Mutations in a minibinder against a flavodoxin family protein

The starting design is a 73-residue minibinder that lays two helices against its target, a flavodoxin family protein. All structures and effects of mutation described here come from computational prediction rather than measurement.

Target sequence: MINKKVLILFAHPSQHRSEVNAPLFKAANTVEGVTCVDLYAEYPHFNINIDREQQRLRDHDVVIFQFPLYWYSTPAILKEWQDLVLEYGFAYGSEGTELHGKTLLCVLSAGGKEEAYKAEGYNHFTIRELLAPIEQMSALTGMNYIAPLALFGSRTAQEENRIDQHVERYKTLLNALVSDTLDIEAAASLIKLNSALPQLIKEAS

Starting binder sequence: MFRSEEDERRYRALQELDSETLEEIRRLTRILNFLEAIGASEEVLERYRARRRAAREIYRAAFEMLDELERRR

Modelled complex:
């Protein structure tokens, strides 16, 4: 049943009471084959252990950046992680092939409604377009980038009873990644996984 | 806590080394980003990459010593 190992880099600054991210992180910890790292909890002074993080990357086939969208980007610790950990000769450069063939994706929450993240919406860009720097980093490091799983309208998600469905989507995604039953090529072509996720799952054989 | 005052002093010194070495790695990373952006030669880039690798070795040693000291608490 475990065909791939999944590493989740959870980057939620000081939101231990988050109604969205805490249930997702807790649910992820119940899935065998998934390693959950709470970056802000482990590195409260941004003292990232570069060797440990590189070994975590070596040990896993799938990398997930899990975060709230802040100023249309990641929280600061994920940028610091990228700057320190994705080293020349490890992650890129002629001999830097350690990440080749791994899959990378984002699992994120956004305060705005889904309609805001379109060309004609308030934010003028799809959620995938806003993540273009991460998509390009994936390409440089030789990883297969796939569409994000997003929760929109995060500030009202609990009172609107949307958290349980999102948690189930996340567990579905994680199980498919671990069992290597997600259609990676199809997932790579989408703007977001969300409601398309069930159609992307293949029968294991 | 630690059983001896000497171990407490060692722990604090290693934390300082850890912090100072990480800051050196950050500084060298910024320099490398700048040199890449201006198209510096491979020779110049490798000079600073070597410095970054050396600082990484010290940083790793500090973590290993901290881990060993933690096992003695």
């Amino acid at each position: 049943m475990i065909n791939k190992k999944v590493l989740i880099l959870f980057a939620h600054p000081s939101q231990h009471r988050s109604e969205v991210n805490a249930p997702l992180f807790k649910a992820a910890n119940t899935v065998e084959g998934v390693t959950c790292v709470d970056l802000y909890a482990e590195y409260p002074h941004f003292n990232i252990n570069i060797d440990r993080e590189q070994q975590r990357l070596r040990d896993h086939d799938v990398v997930i950046f899990q975060f709230p969208l802040y100023w249309y980007s990641t929280p600061a610790i994920l940028k610091e992680w990228q700057d320190l950990v994705l080293e020349y000769g490890f992650a890129y450069g002629s001999e830097g092939t350690e990440l080749h063939g791994k899959t990378l994706l984002c699992v994120l929450s956004a305060g705005g409604k889904e309609e805001a993240y379109k060309a004609e919406g308030y934010n003028h860009f799809t959620i995938r377009e806003l993540l273009a720097p991460i998509e390009q980093m994936s390409a440089l490091t030789g990883m297969n980038y796939i569409a994000p799983l997003a929760l929109f309208g995060s500030r009202t998600a609990q009172e609107e009873n949307r958290i349980d469905q999102h948690v189930e989507r996340y567990k579905t995604l994680l199980n498919a990644l671990v069992s290597d039953t997600l259609d990676i090529e199809a997932a790579a072509s989408l703007i977001k996984l969300n409601s398309a996720l069930p159609q992307l799952i293949k029968e294991a054989s | 806590m630690f059983r001896s005052e000497e171990d407490e002093r060692r722990y604090r010194a290693l934390q300082e080394l850890d912090s100072e070495t990480l800051e050196e790695i950050r500084r060298l990373t910024r320099i490398l980003n700048f040199l890449e952006a201006i198209g510096a030669s491979e020779e110049v880039l490798e000079r600073y990459r070597a410095r970054r690798r050396a600082a990484r070795e010290i940083y790793r040693a500090a973590f290993e010593m901290l881990d060993e000291l933690e096992r003695r608490r």

On binder helix 1, L22 rests on target N47 and L84, I25 meets target I50, and R26 pairs with target E80 and hydrogen-bonds to the target's F46 backbone. On helix 2, R49 lies against target Y88, while R52, R56 and R60 form salt bridges with the target's D51 and E87 patch. Binder Y59 and F63 cover target I48, N49 and I50. Each design is made from, and compared with, the best so far, called the reference.

1. If D18Q, R51Q and R56Y are made, binding is predicted to be better. Binder Y56 trades arginine's salt bridges for packing on target L84 and hydrogen bonds to the D83 and L84 backbone. Binder Q18 only grazes target N47, and position 51 has no stable partner before or after. The binder shifts, and its R26 gains a salt bridge to target D83. All three mutations are carried forward, though this comparison cannot divide the credit.

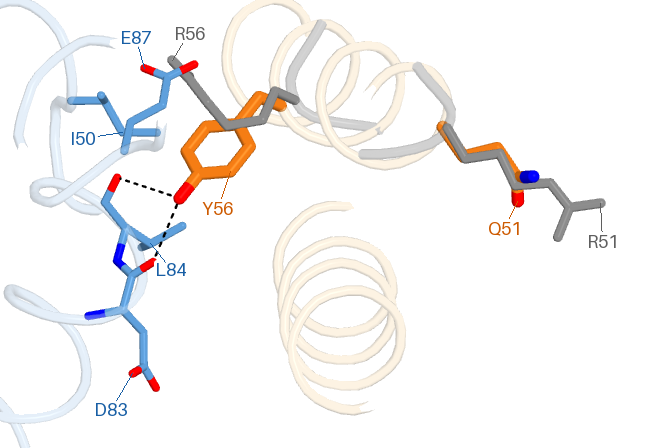
R56Y and R51Q with target I50, D83, L84 and E87, the old binder overlaid on the new pose (old side chains gray, new ones orange, target residues blue). Here and below, any dashes link polar atoms that lie close in one sampled model; the discussion ignores those that don't recur across predictions.

2. For I25F, the prediction is greatly weakened binding relative to the reference. Binder I25 only brushes target D83 and L84, and with phenylalanine the binder has no reliable placement. Light contact may not mean there is room for a ring, and I25 stays.

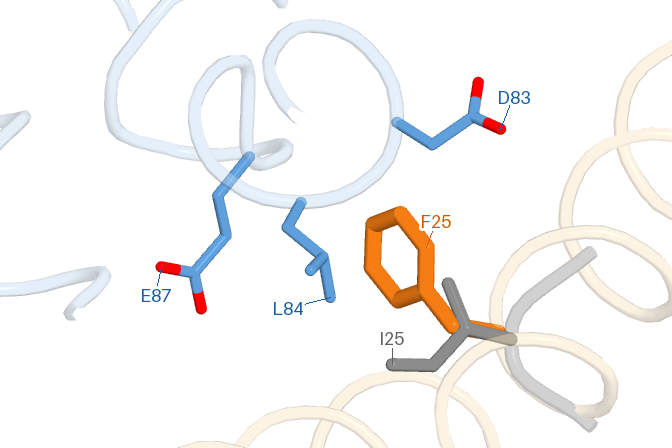
I25F overlaid on the reference pose, with target D83, L84 and E87.

3. Modelling R26Y suggests much poorer binding. Binder R26 forms a salt bridge with target D83, which neutral tyrosine cannot reproduce. The variant has no dependable pose, plausibly because that charge pair helps position helix 1, and it is dropped.

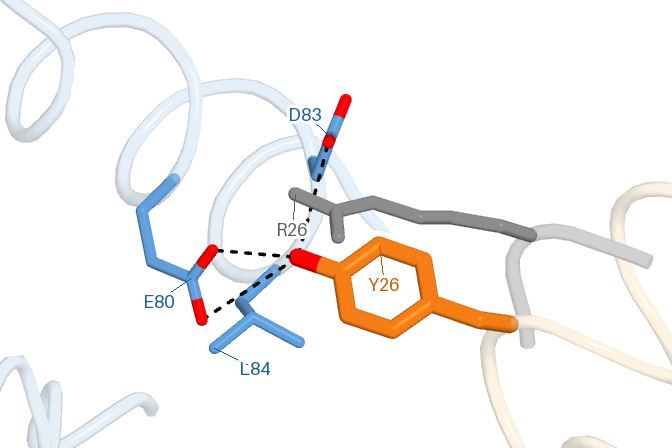
R26Y with target E80, D83 and L84.

4. Carrying R26W, the design is expected to bind far more weakly than the reference. Tryptophan offers a broad surface but no positive charge for target D83, and the binder's position becomes uncertain. Bulk seems no substitute for the salt bridge, and the reference stands.

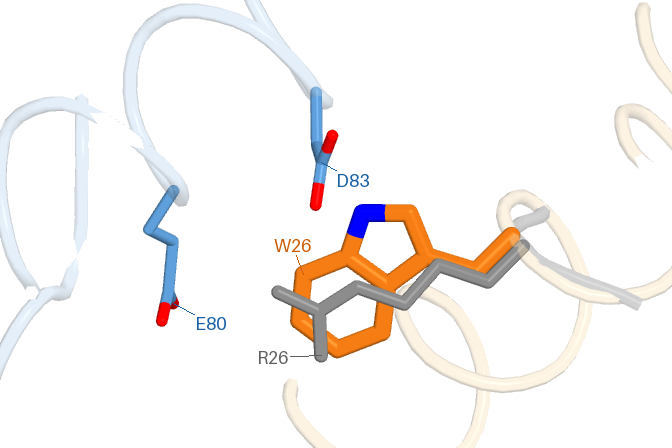
R26W overlaid on the reference pose, with target E80 and D83.

5. The call for R26M is that predicted binding is sharply down. Methionine is long and flexible like arginine, yet no convincing complex emerges. With three different neutral side chains faring alike, the likely requirement is a positive group facing target D83. Binder R26 is kept.

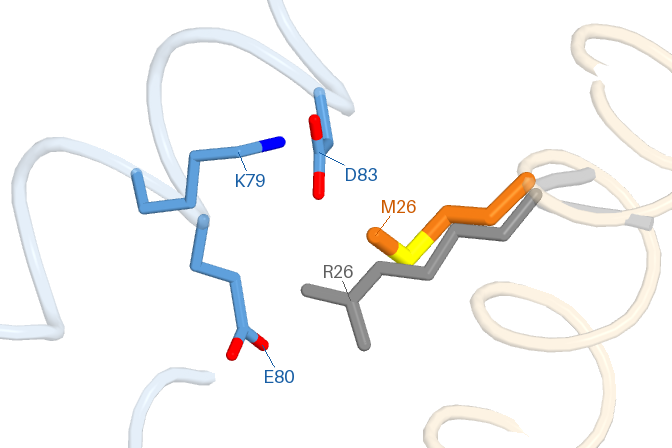
R26M overlaid on the reference pose, with target K79, E80 and D83.

6. If L22A, Y56R and L66M are made, binding is predicted to be much poorer. Binder L22 packs against target E80 and L84, whereas A22 scarcely reaches L84. Binder R56 recovers salt bridges to target D51 and E87 but lacks tyrosine's hydrogen bonds to the backbone, and position 66 makes no lasting contact either way. The pose moves, with binder R26 switching from target D83 to E80. No single mutation can be blamed here, and the set is discarded.

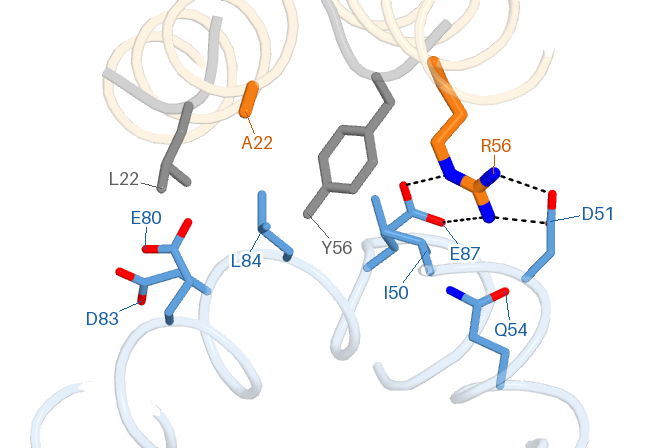
Y56R and L22A with target I50, D51, E80, L84 and E87.

7. For F63W, computed binding is weakened relative to the reference. Binder F63 touches only target N49, while W63 adds packing on target Y43, N47 and I48 and hydrogen bonds to the backbone of the latter two. Elsewhere, binder R26 exchanges target D83 for E80, and binder Y56 and Y59 both leave target L84. These losses may outweigh the new contacts, and tryptophan is not adopted.

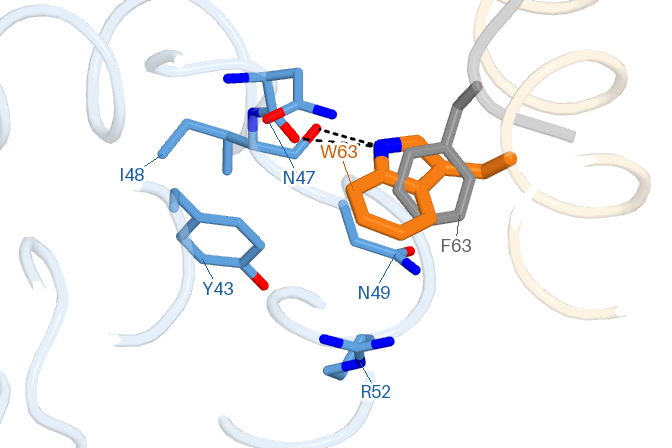
F63W with target Y43, N47, I48 and N49.

8. Modelling F63L suggests much poorer binding. Leucine remains hydrophobic but lacks the flat ring that lies on target N49, and the binder cannot be placed with confidence. Hydrophobicity alone appears insufficient beside this largely polar loop, so the reference is unchanged.

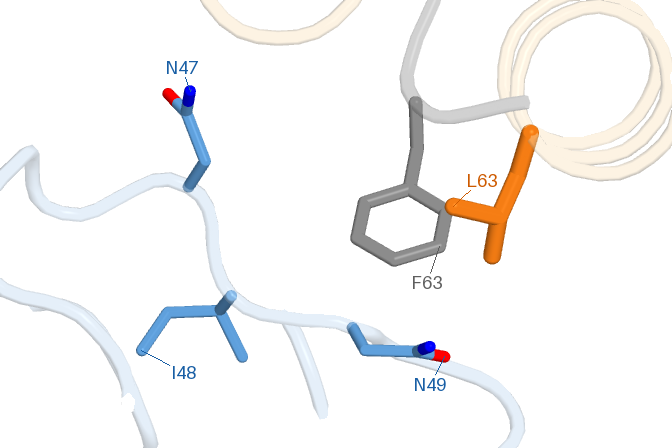
F63L with target N47, I48 and N49.

9. Carrying F63N, the design is expected to be a far weaker binder than the reference. A short amide replaces the ring against target N49, and no well-defined pose results. Asparagine is polar, like the loop, but may be too short to pack against it. It is set aside.

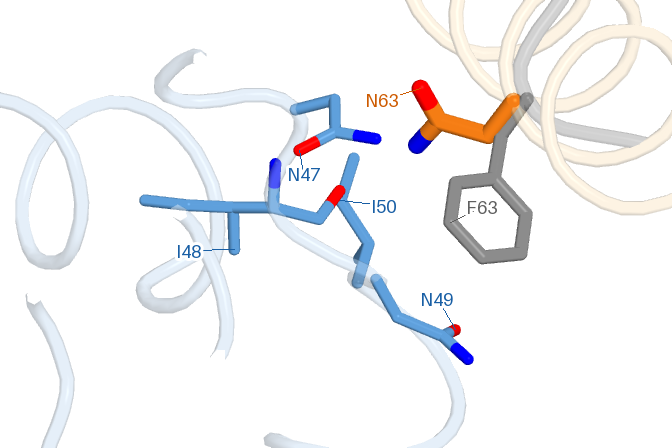
F63N overlaid on the reference pose, with target N47, I48, N49 and I50.

10. The call for F63Q is that predicted binding is up. Binder Q63 rests on target N49 just as phenylalanine does, so the contacts do not explain the gain. One possibility is that glutamine, a methylene longer than asparagine, combines enough reach with a polar tip suited to the loop. F63Q joins the reference.

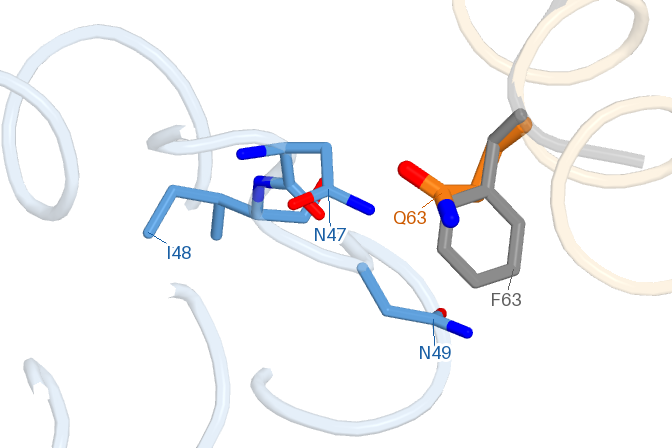
F63Q with target N47, I48 and N49.

11. If L22A is made alone, binding is predicted to be better. Alanine gives up leucine's contact with target E80 but keeps L84. Binder I25 now also packs against target L84, and binder R26 bridges both target E80 and D83, although binder Y56 loses its bond to the D83 backbone. The smaller side chain may let helix 1 settle closer. L22A is carried forward, and its result suggests that it does not by itself explain design 6.

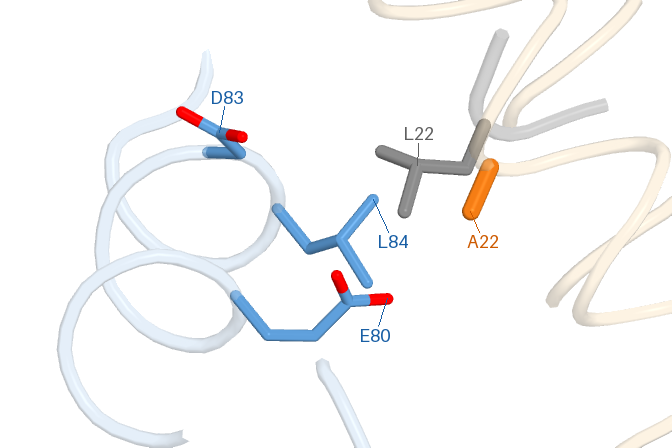
L22A with target E80, D83 and L84.

12. For Y56D, the prediction is greatly weakened binding relative to the reference. Binder Y56 lies against target I50 and E87 and hydrogen-bonds to the L84 backbone, whereas the aspartate variant finds no reliable pose. Losing the ring and bringing negative charge near target E87 probably both hurt, and the mutation is dropped.

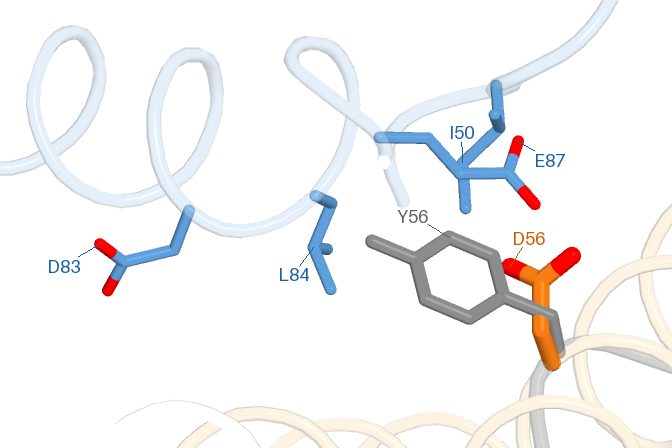
Y56D overlaid on the reference pose, with target I50, D83, L84 and E87.

13. Modelling Y56R alone suggests poorer binding. Arginine keeps the packing on target I50 and E87 and adds salt bridges to D51 and E87, but loses the hydrogen bond to the L84 backbone. Binder R52 also loses its hydrogen bond to target Y92, and binder R60 its packing on target D51 and bond to Q54. Arginine may compete with neighbouring R60 for the same patch. Y56 stays, and this reversal supports a role for it in design 1.

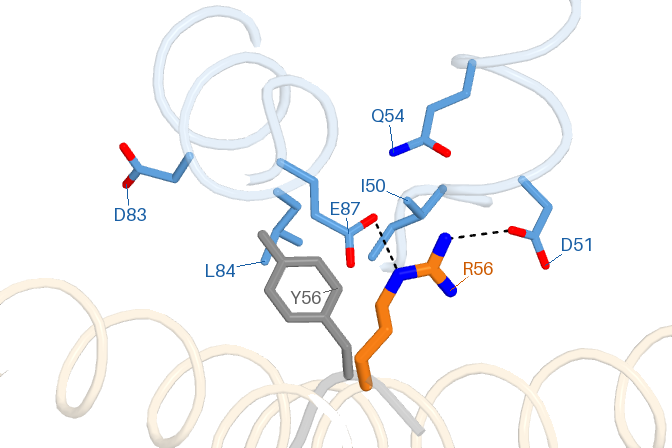
Y56R with target I50, D51, Q54, L84 and E87.

14. Carrying S19L, the design is expected to be a stronger binder than the reference. Binder S19 has no consistent partner, while leucine reaches target F46. Covering this aromatic residue with a nonpolar side chain plausibly extends the interface without disturbing the rest. S19L is carried forward.

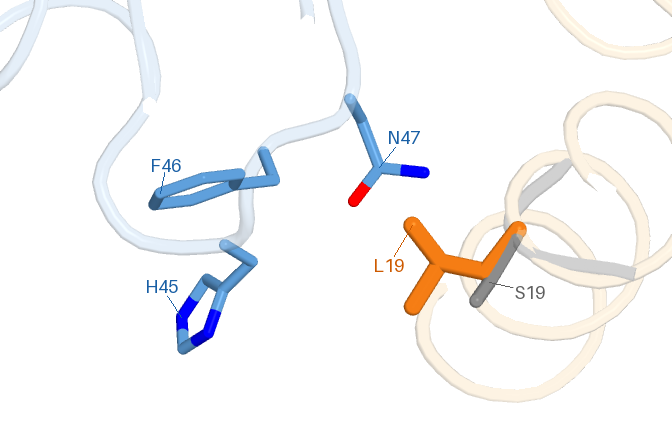
S19L with target H45, F46 and N47.

15. The call for Q63F is that predicted binding is sharply down. The restored phenylalanine still meets target N49, but binder Q15 no longer packs against target N47, and binder L19 leaves target F46. A ring at position 63 may interfere with how helix 1 meets the same loop. The reversal is rejected.

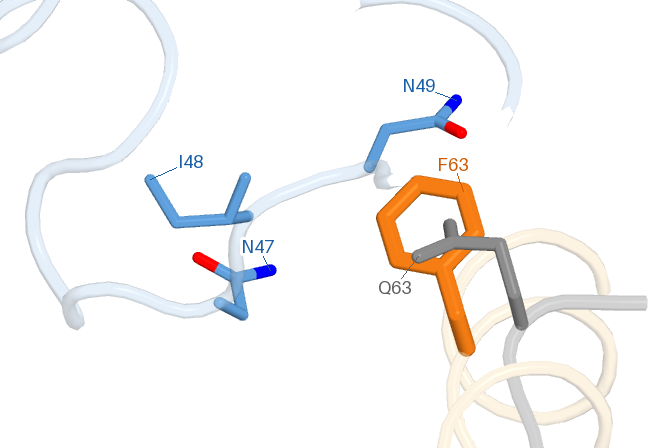
Q63F with target N47, I48 and N49.

16. If Q63H is made, binding is predicted to be much poorer. Histidine keeps the contact with target N49 and adds N47, yet binder L19 again loses target F46. Even a polar ring seems to suit this site less well than a flexible amide, and Q63 is retained.

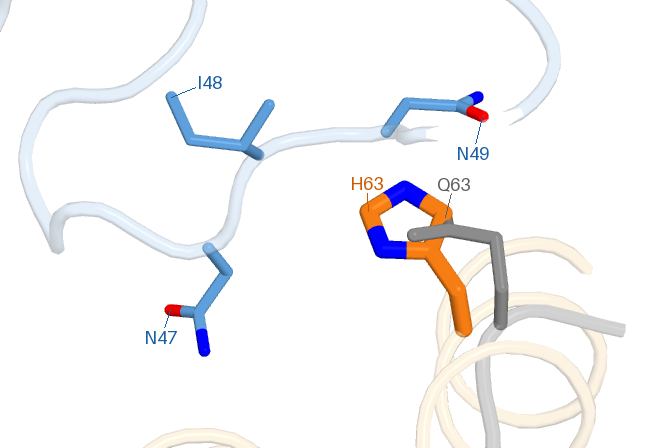
Q63H with target N47, I48 and N49.

17. For R26A, R49V and Q63L together, computed binding is greatly weakened. The mutations remove the binder side chains that pair with target E80 and D83, hydrogen-bond to and pack against Y88, and rest on N49, respectively. No trustworthy pose remains. Earlier designs make binder positions 26 and 63 likely contributors, but the effect of R49V cannot be separated. None is kept.

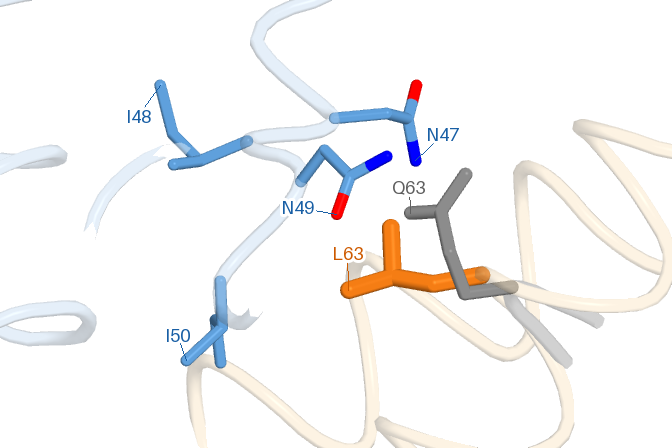
Q63L overlaid on the reference pose, with target N47, I48, N49 and I50.

18. Modelling Q18R, R49I and R60Q together suggests much poorer binding. In the reference, binder Q18 hydrogen-bonds to target N47, binder R49 engages target Y88, and binder R60 forms salt bridges with target D51 and E87 and a hydrogen bond to Q54. The variant has no settled placement. Loss of these polar links is a plausible cause, though the share of each is unknown, and the reference stands.

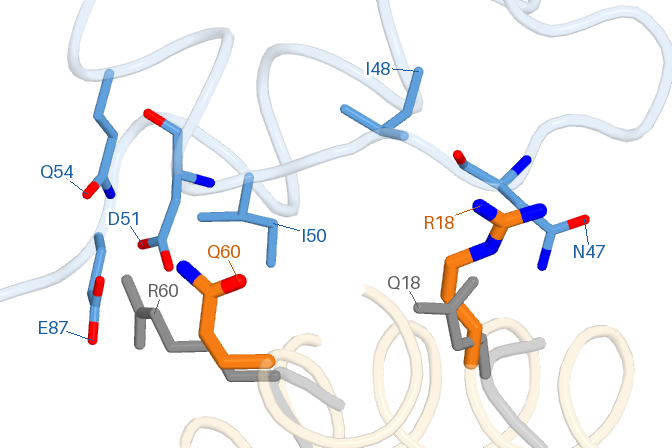
R60Q and Q18R overlaid on the reference pose, with target N47, D51, Q54 and E87.

The best design overall is design 14, which carries D18Q, S19L, L22A, R51Q, R56Y and F63Q. It is predicted to bind far better than the starting design, and its interface is modelled with confidence.

Final binder sequence: MFRSEEDERRYRALQELQLETAEEIRRLTRILNFLEAIGASEEVLERYRAQRRAAYEIYRAAQEMLDELERRR

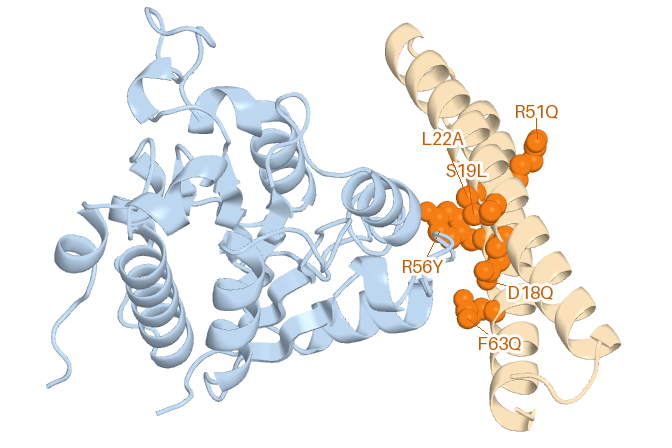
The whole final complex, with the target pale blue, the binder pale orange and side chains that differ from the start as orange spheres.

Against this target, the predictions favor positive charge facing the acidic residues, supported by closely fitted packing. On binder helix 1, they favor arginine at 26 for target E80 and D83, alanine at 22 and isoleucine at 25 against target L84, and leucine at 19 on target F46. On helix 2, they favor tyrosine at 56, which packs against target I50 and E87 and bonds to the L84 backbone, and glutamine at 63 beside target N49. Binder Q15 and Q18 at target N47, R49 and R52 at target Y88 and Y92, Y59 at target I48, I50 and L84, and R60 at target D51 and E87 complete the modelled interface, although none is tested alone.

The predictions disfavor neutral replacements at binder position 26, phenylalanine at 25, aspartate or arginine at 56, and rings, leucine or the shorter asparagine in place of glutamine at 63. They also favor judging a side chain by the whole interface, since tryptophan or histidine at 63 and arginine at 56 each add local contacts while others are lost and predicted binding falls.